# Substitutions in a minibinder against a bacterial mismatch-specific DNA glycosylase

Target sequence: MLPDLLKPNLKIVFCGTAAGSVSAKRGFYYAGPGNKFYPILHKVGLTPYQLKPNEFSKLLKFSIGLTDIVKNESGSDDSLNNSAFDVESFKEKINRYGPKIVAFNGKKAAAWALGKKGRTGKVEYGISDKKIKGAQVIVLPSTSGAANGYWDERKWIELAELFDKS

Starting binder: MSELAEVLRDLAREMADGTDELQEALRELWRLIVKVERSGGHHHHHHSSSSAVAAALRELQEERRANGPDPAAEVAALRELRDIYRRSQ

Modelled complex:
């Protein structure tokens, strides 16, 4: 499992569902083959060069943090036990660290965090009208290589615009 | 990728171990470049300013290579170039 990358007053905290198997094994966030996380951050202007997965801790220098809803399991979203989704622990972290924006990497994490019991059909991509502990919420298409058929940069561009205003 | 974007990305890589303020200055200019280029090349005056900013970034890179890092001067230069580039749009 991956430790949280958090400090007070970050502009963005990204939240996924859980570490994928490759990422958990390597010990780096979003390290699976085909994952678009580091390229898309650079492409939309949030990092001035493309970080490698083993450089993920440098995201703090760019006011970006990382966590997941599920911290005690790893694997694909469909492989996770429903009891592993500790939404209250996640919300306590957001309250404690006070980020401006919580950005969900994929609908599954958002569906749990927004009280939809993991039902992705009840969640829309984009800026949410709901806040979490005062933080603005945006739901983004997953960067996972397994989600290539659903990939769309436009919401990631919206995140960068939201970052500019915060 | 434009000449300006390539020069800044390369300089940012060389400065990757720099101070938090330097990293923020690099990201600020990078974000501005990305924003301007995404809105397209419809602004008639910005391509010559793009070349001038790229040249200034190359001069900063050469000065750093010759004389070593100077984080305060580098932050000031990057922010000045950001302001110049922004005004030229």
């Amino acid at each position: 499992m991956l430790p949280d990358l958090l400090k007070p007053n970050l502009k963005i905290v990204f939240c996924g569902t859980a570490a994928g198997s490759v990422s958990a094994k390597r010990g780096f966030y979003y390290a699976g083959p085909g994952n678009k996380f580091y390229p898309i951050l650079h492409k939309v202007g949030l990092t001035p060069y493309q970080l490698k997965p083993n450089e993920f801790s440098k995201l703090l220098k760019f006011s970006i943090g990382l966590t997941d809803i599920v911290k005690n399991e790893s694997g694909s979203d469909d492989s996770l036990n429903n009891s592993a989704f500790d939404v209250e622990s996640f919300k306590e972290k957001i309250n404690r660290y006070g980020p401006k924006i919580v950005a969900f990497n994929g609908k599954k994490a958002a569906a749990w965090a927004l009280g939809k019991k993991g039902r992705t059909g009840k969640v829309e991509y984009g800026i949410s009208d709901k806040k979490i502990k005062g933080a603005q919420v945006i739901v983004l298409p997953s960067t996972s290589g397994a989600a290539n058929g659903y990939w769309d940069e436009r919401k990631w561009i919206e995140l960068a615009e939201l970052f500019d205003k915060s | 990728m434009s000449e300006l974007a390539e020069v800044l990305r390369d300089l940012a890589r060389e400065m990757a171990d720099g101070t938090d303020e330097l990293q923020e200055a690099l990201r600020e200019l990078w974000r501005l470049i990305v924003k301007v280029e995404r809105s397209g090349g419809h602004h008639h005056h910005h391509h010559s300013s793009s070349s001038a900013v790229a040249a200034a970034l190359r001069e900063l890179q050469e000065e750093r290579r010759a004389n070593g890092p100077d984080p305060a001067a580098e932050v000031a230069a990057l922010r000045e170039l950001r302001d110049i580039y922004r005004r030229s749009q």

The site centers on the target's His42–Tyr49 stretch, flanked by helical residues including Lys61, Phe62, Ile157 and Asp164. The 89-residue binder meets it mainly through helices 1 and 2 and their connecting loop. Nothing here was made or tested; all structures and outcomes are computed.

## D20E/R27K/R31Y/R38H

Q: How does D20E/R27K/R31Y/R38H compare with the starting design?

A: Far behind in predicted binding. These helix 2 substitutions include replacing Arg31, which hydrogen-bonds to the target's Val44 backbone and pairs with Asp164. Tyrosine lacks that charge, but with no reliable pose, no single substitution can be blamed.

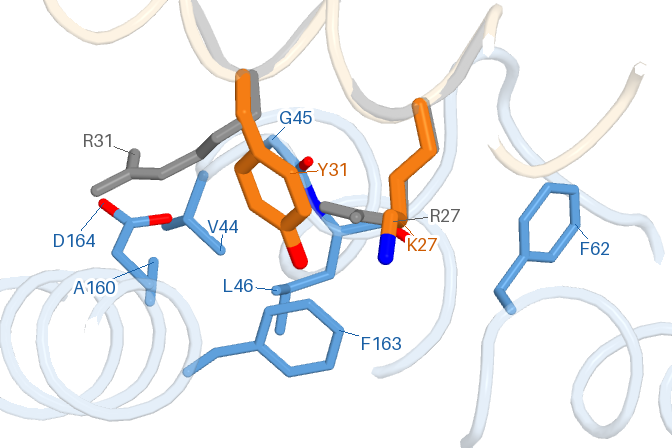
R31Y and R27K overlaid on the earlier pose near Val44, Phe62 and Asp164, with old side chains gray, new ones orange and target residues blue. Each close-up shows one of several predicted models, with close polar atoms joined by dashes; the text follows the consensus of the predictions, so the two can differ.

## R9F

Q: Would R9F be worth keeping?

A: No, predicted binding declines sharply. Phenylalanine in helix 1 rests against the target's His42 and Tyr49, as arginine did. Contacts elsewhere shift only a little, leaving the large drop unexplained.

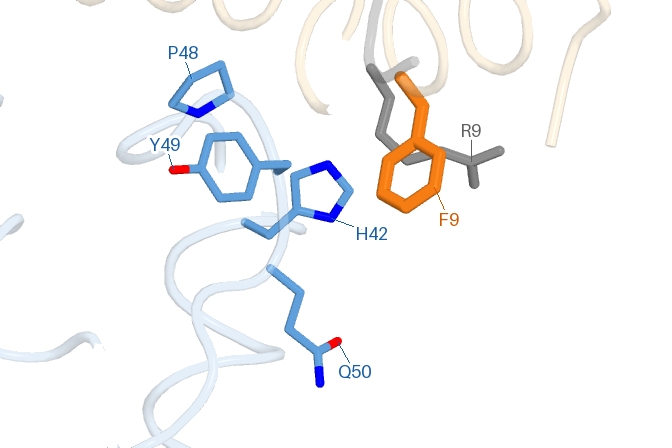
R9F beside the target's His42 and Tyr49.

## D20P/E63R/A77R/S88G

Q: Is D20P/E63R/A77R/S88G predicted to be the better binder?

A: Yes, and it becomes the current lead. Asp20's salt bridge to the target's Lys61 gives way to a glancing proline contact, while the other positions, in helices 3 and 4, make no lasting target contact. Proline may steady the start of helix 2, but its contribution isn't isolated.

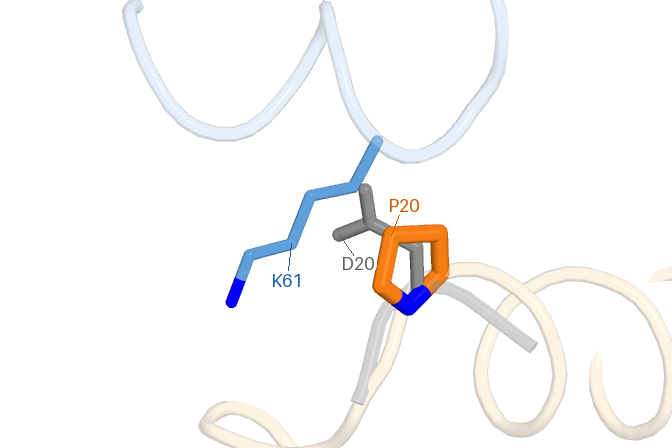
D20P beside the target's Lys61.

## A12I

Q: Would ordering A12I give me a better binder?

A: No, a much worse one is predicted. Ala12 in helix 1 sits against the target's Pro48, and isoleucine leaves no dependable pose. The branched side chain probably needs more room than exists there.

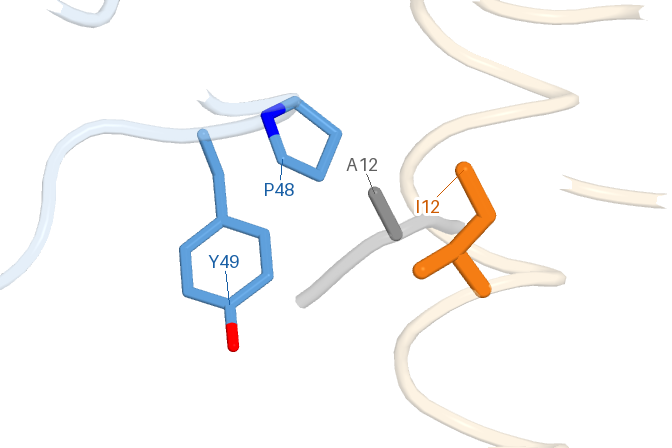
A12I near the target's Pro48 and Tyr49.

## R9Y/R13T/R27F/R31F

Q: True or false: R9Y/R13T/R27F/R31F weakens binding.

A: True, greatly so in the prediction, and the pose becomes uncertain. Four interface arginines go, including Arg13 and Arg31, which pair with the target's Glu55 and Asp164. An aromatic at position 9, already costly alone, may also contribute.

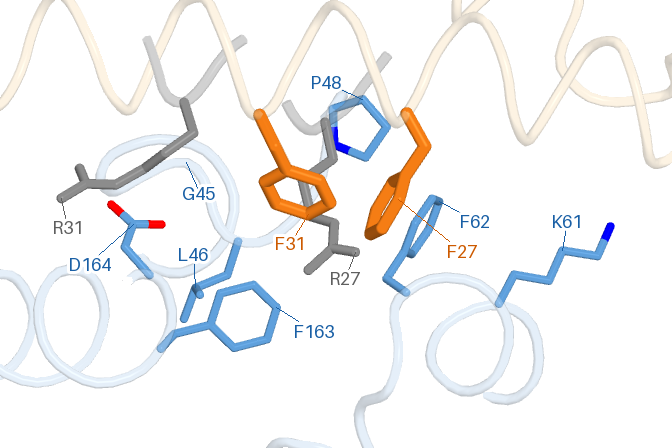
R27F and R31F near the target's Leu46, Phe62 and Asp164.

## A16F/P20V/R27I/R31M

Q: How does A16F/P20V/R27I/R31M stack up against the current lead?

A: It is predicted far behind, without a credible pose. Loop residue Ala16, against the target's Tyr49, becomes bulky, and helix 2 loses its proline and two arginines. Crowding or lost polar bonds could be responsible.

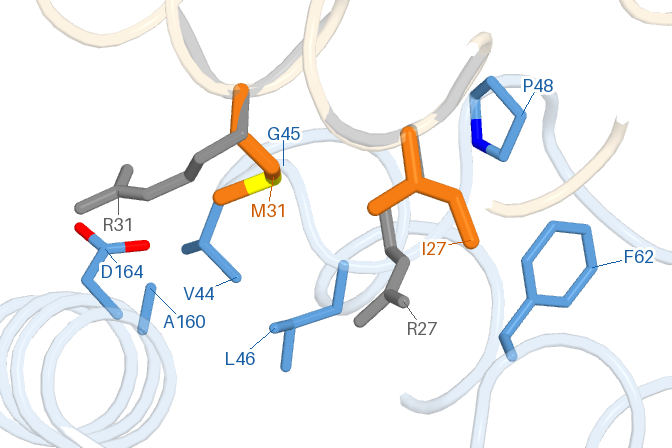
R27I and R31M overlaid on the earlier pose near the target's Leu46, Phe62 and Asp164.

## A16N/D17F/R27Y/R31L

Q: Would adopting A16N/D17F/R27Y/R31L help?

A: No, expected binding falls steeply and the placement is unreliable. The loop changes beside the target's Tyr49 and Lys61, tyrosine replaces Arg27 against Phe62, and leucine cannot reproduce Arg31's salt bridge. Their effects can't be separated here.

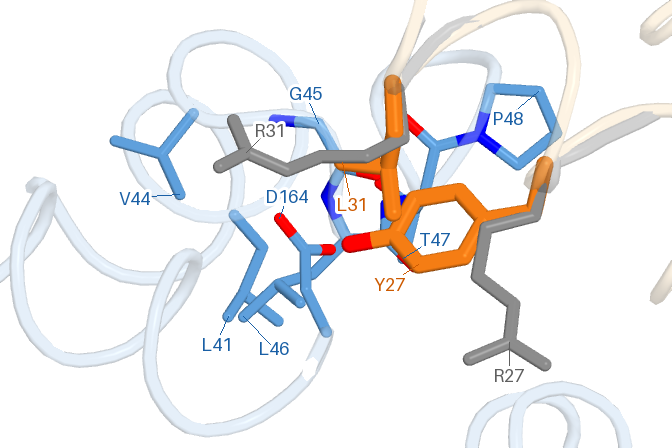
R27Y and R31L overlaid on the earlier pose near the target's Gly45, Leu46 and Asp164.

## D17I/L26F/R31Q/K35R

Q: Is D17I/L26F/R31Q/K35R predicted to bind better?

A: No, far worse, with no trustworthy pose. Arg31 and Lys35 both paired with the target's Asp164, and only position 35 stays positive. That may be insufficient, though the loop change and added bulk against the target's Pro48 cloud the comparison.

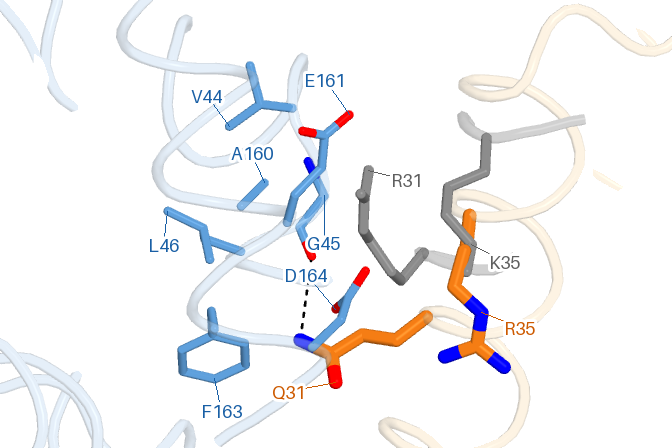
R31Q and K35R near the target's Val44 and Asp164.

## R27Y

Q: Would ordering R27Y get me a better binder?

A: No, a predicted equivalent, so Arg27 stays. Tyrosine keeps the packing against the target's Leu46, Phe62 and Phe163, adds Pro48, hydrogen-bonds to Leu46's backbone and removes a positive charge near Lys11. Losses elsewhere, including binder Arg13's salt bridge to Glu55, may offset these gains.

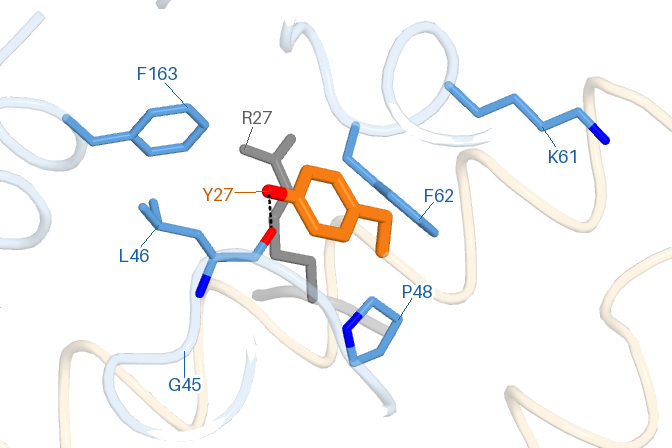
R27Y among the target's Leu46, Pro48, Phe62 and Phe163.

## W30R

Q: True or false: W30R makes a weaker binder.

A: False; predicted binding barely shifts, and the current lead stands. Like tryptophan, arginine lies against the target's His42, Gly45 and Pro48 and hydrogen-bonds to His42's backbone, though the Thr47 bond goes. This helix 2 position apparently doesn't require a ring.

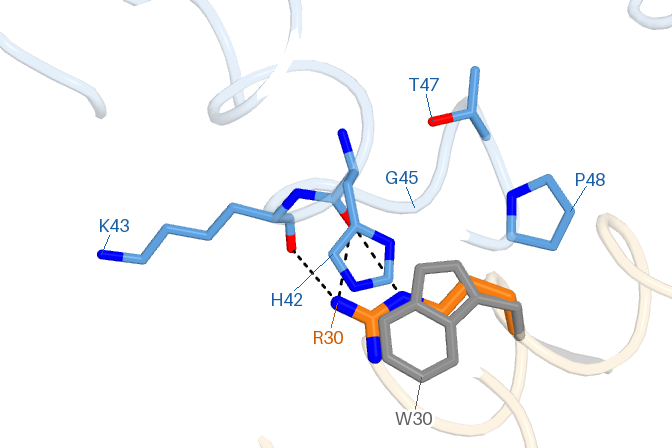
W30R beside the target's His42, Gly45 and Pro48.

## A16P/D17G/L26Q/K35D

Q: Where does A16P/D17G/L26Q/K35D stand against the current lead?

A: Far behind in modelled binding, with no convincing pose. Proline and glycine may reshape the loop, glutamine puts a polar group against the target's Pro48, and aspartate could repel Asp164, formerly Lys35's partner.

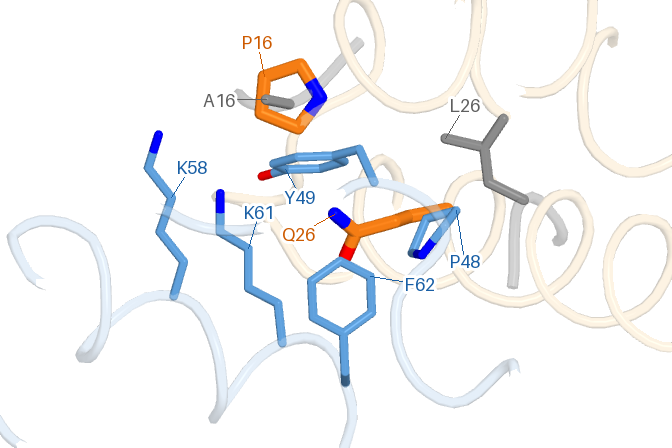
L26Q and A16P overlaid on the earlier pose near the target's Pro48 and Tyr49.

## R38Y

Q: If R38Y were adopted, would it be worth keeping?

A: No, predicted binding declines. Arg38, late in helix 2, lies against the target's Ile157, whereas tyrosine only grazes Glu153. The flexible arginine probably follows this surface better than a rigid ring.

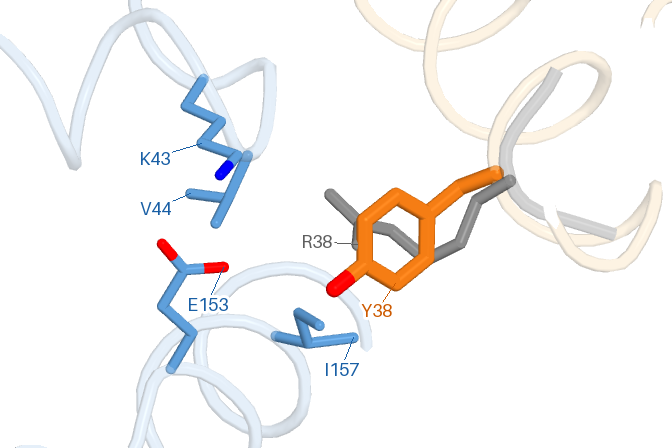
R38Y near the target's Glu153 and Ile157.

## W30Y

Q: Is W30Y predicted to be the better binder?

A: Yes, and it becomes the current lead. Tyrosine exchanges tryptophan's hydrogen bonds to the target's His42 and Thr47 backbone for one to His42's side chain. It still covers His42, Gly45 and Pro48 and now packs against Thr47, suggesting the smaller ring fits well.

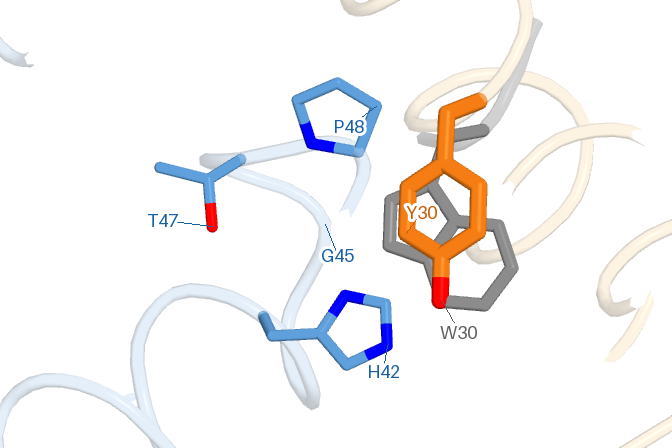
W30Y beside the target's His42, Gly45, Thr47 and Pro48.

## E24M/L26K/R31L/K35L

Q: Would ordering E24M/L26K/R31L/K35L improve on what I have?

A: No, it is predicted to be much worse, and its pose is unresolved. Helix 2 loses both positive charges near the target's Asp164 and gains one against nonpolar Pro48. Either could hurt; Glu24 only brushed the target.

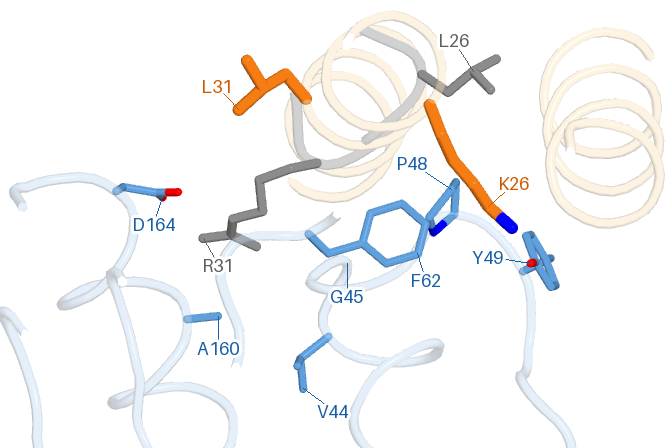
R31L and L26K overlaid on the earlier pose near the target's Pro48 and Asp164.

## P20S/L26F/Y30W/G40A

Q: True or false: P20S/L26F/Y30W/G40A weakens binding.

A: False; computed binding is about level, and the current lead stays. Ser20 touches the target's Lys61, Phe26 keeps the Pro48 contact, and Ala40 has no steady partner. Trp30 regains its backbone hydrogen bonds and also bonds to His42's side chain. Tyrosine's earlier advantage may depend on context, or be offset by the other substitutions.

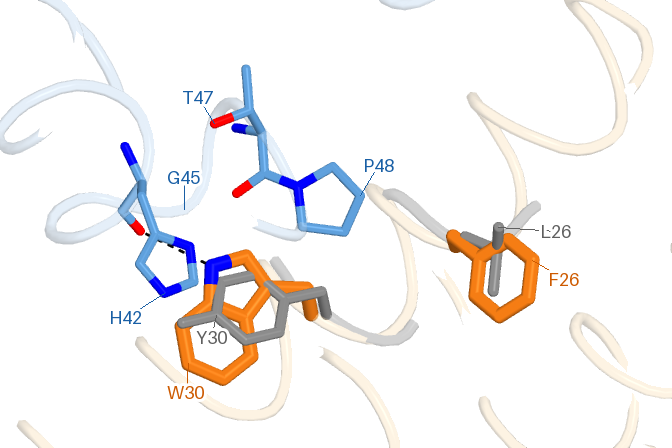
Y30W and L26F near the target's His42 and Pro48.

## S49A

Q: How does S49A stack up against the current lead?

A: Roughly level in predicted binding, so it isn't kept. Neither serine nor alanine at this helix 3 position makes lasting target contact.

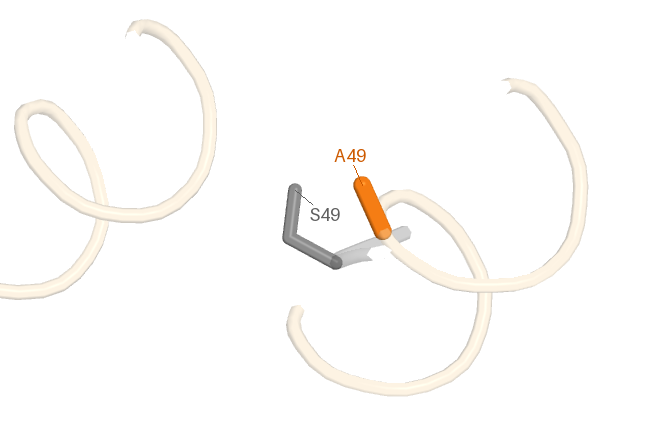
S49A, with no target residue close enough to draw.

## Q23A

Q: Would Q23A be worth adopting?

A: Yes, predicted binding improves, and it becomes the current lead. Alanine in helix 2 keeps glutamine's contacts with the target's Lys61 and Phe62, while binder Ala16 gains a backbone hydrogen bond to Lys61. The shorter side chain may let the loop settle closer.

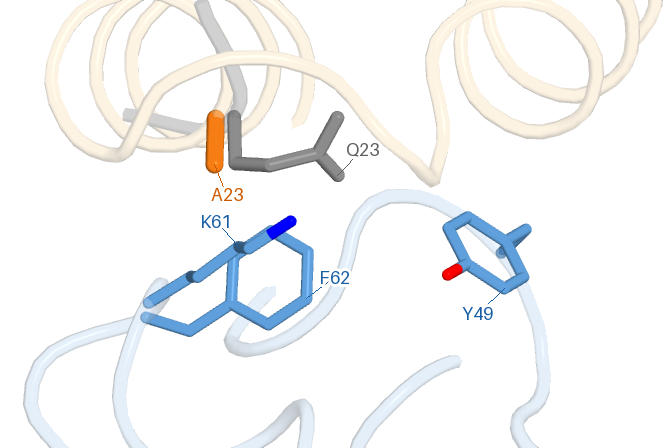
Q23A near the target's Tyr49, Lys61 and Phe62.

## The resulting design

The best design carries D20P/Q23A/W30Y/E63R/A77R/S88G. It has a confidently modelled interface and is predicted to bind far better than the start.

Final sequence: MSELAEVLRDLAREMADGTPELAEALRELYRLIVKVERSGGHHHHHHSSSSAVAAALRELQERRRANGPDPAAEVARLRELRDIYRRGQ

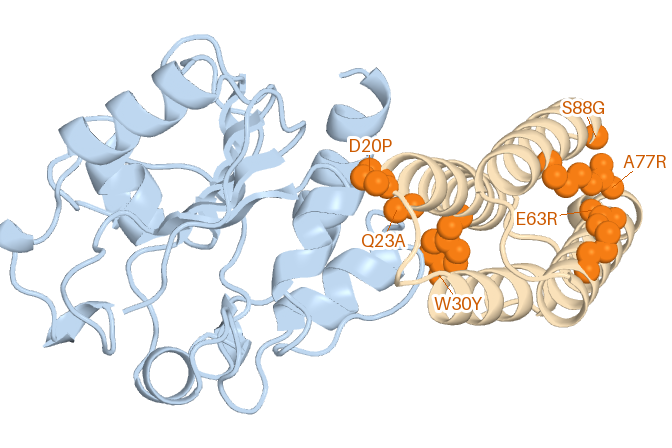
The whole final complex, target pale blue and binder pale orange, with substituted side chains as orange spheres.

## What this target wants

The predictions favor Tyr30 over the target's His42, Gly45 and Pro48, though arginine and tryptophan also fit. Small side chains suit binder position 12, against Pro48, and position 23, against Lys61 and Phe62. Position 26 accommodates leucine or phenylalanine against Pro48, and position 27 takes arginine or tyrosine along Leu46, Phe62 and Phe163.

They also favor keeping binder Arg9 against the target's His42 and Tyr49, Arg38 against Ile157, and Arg31 and Lys35 facing Asp164. Every step replacing Arg31 fares far worse, although none replaces it alone. The models argue against branched bulk at 12, aromatics at 9 or 38, and replacing several interface residues together with the charged partners of Asp164.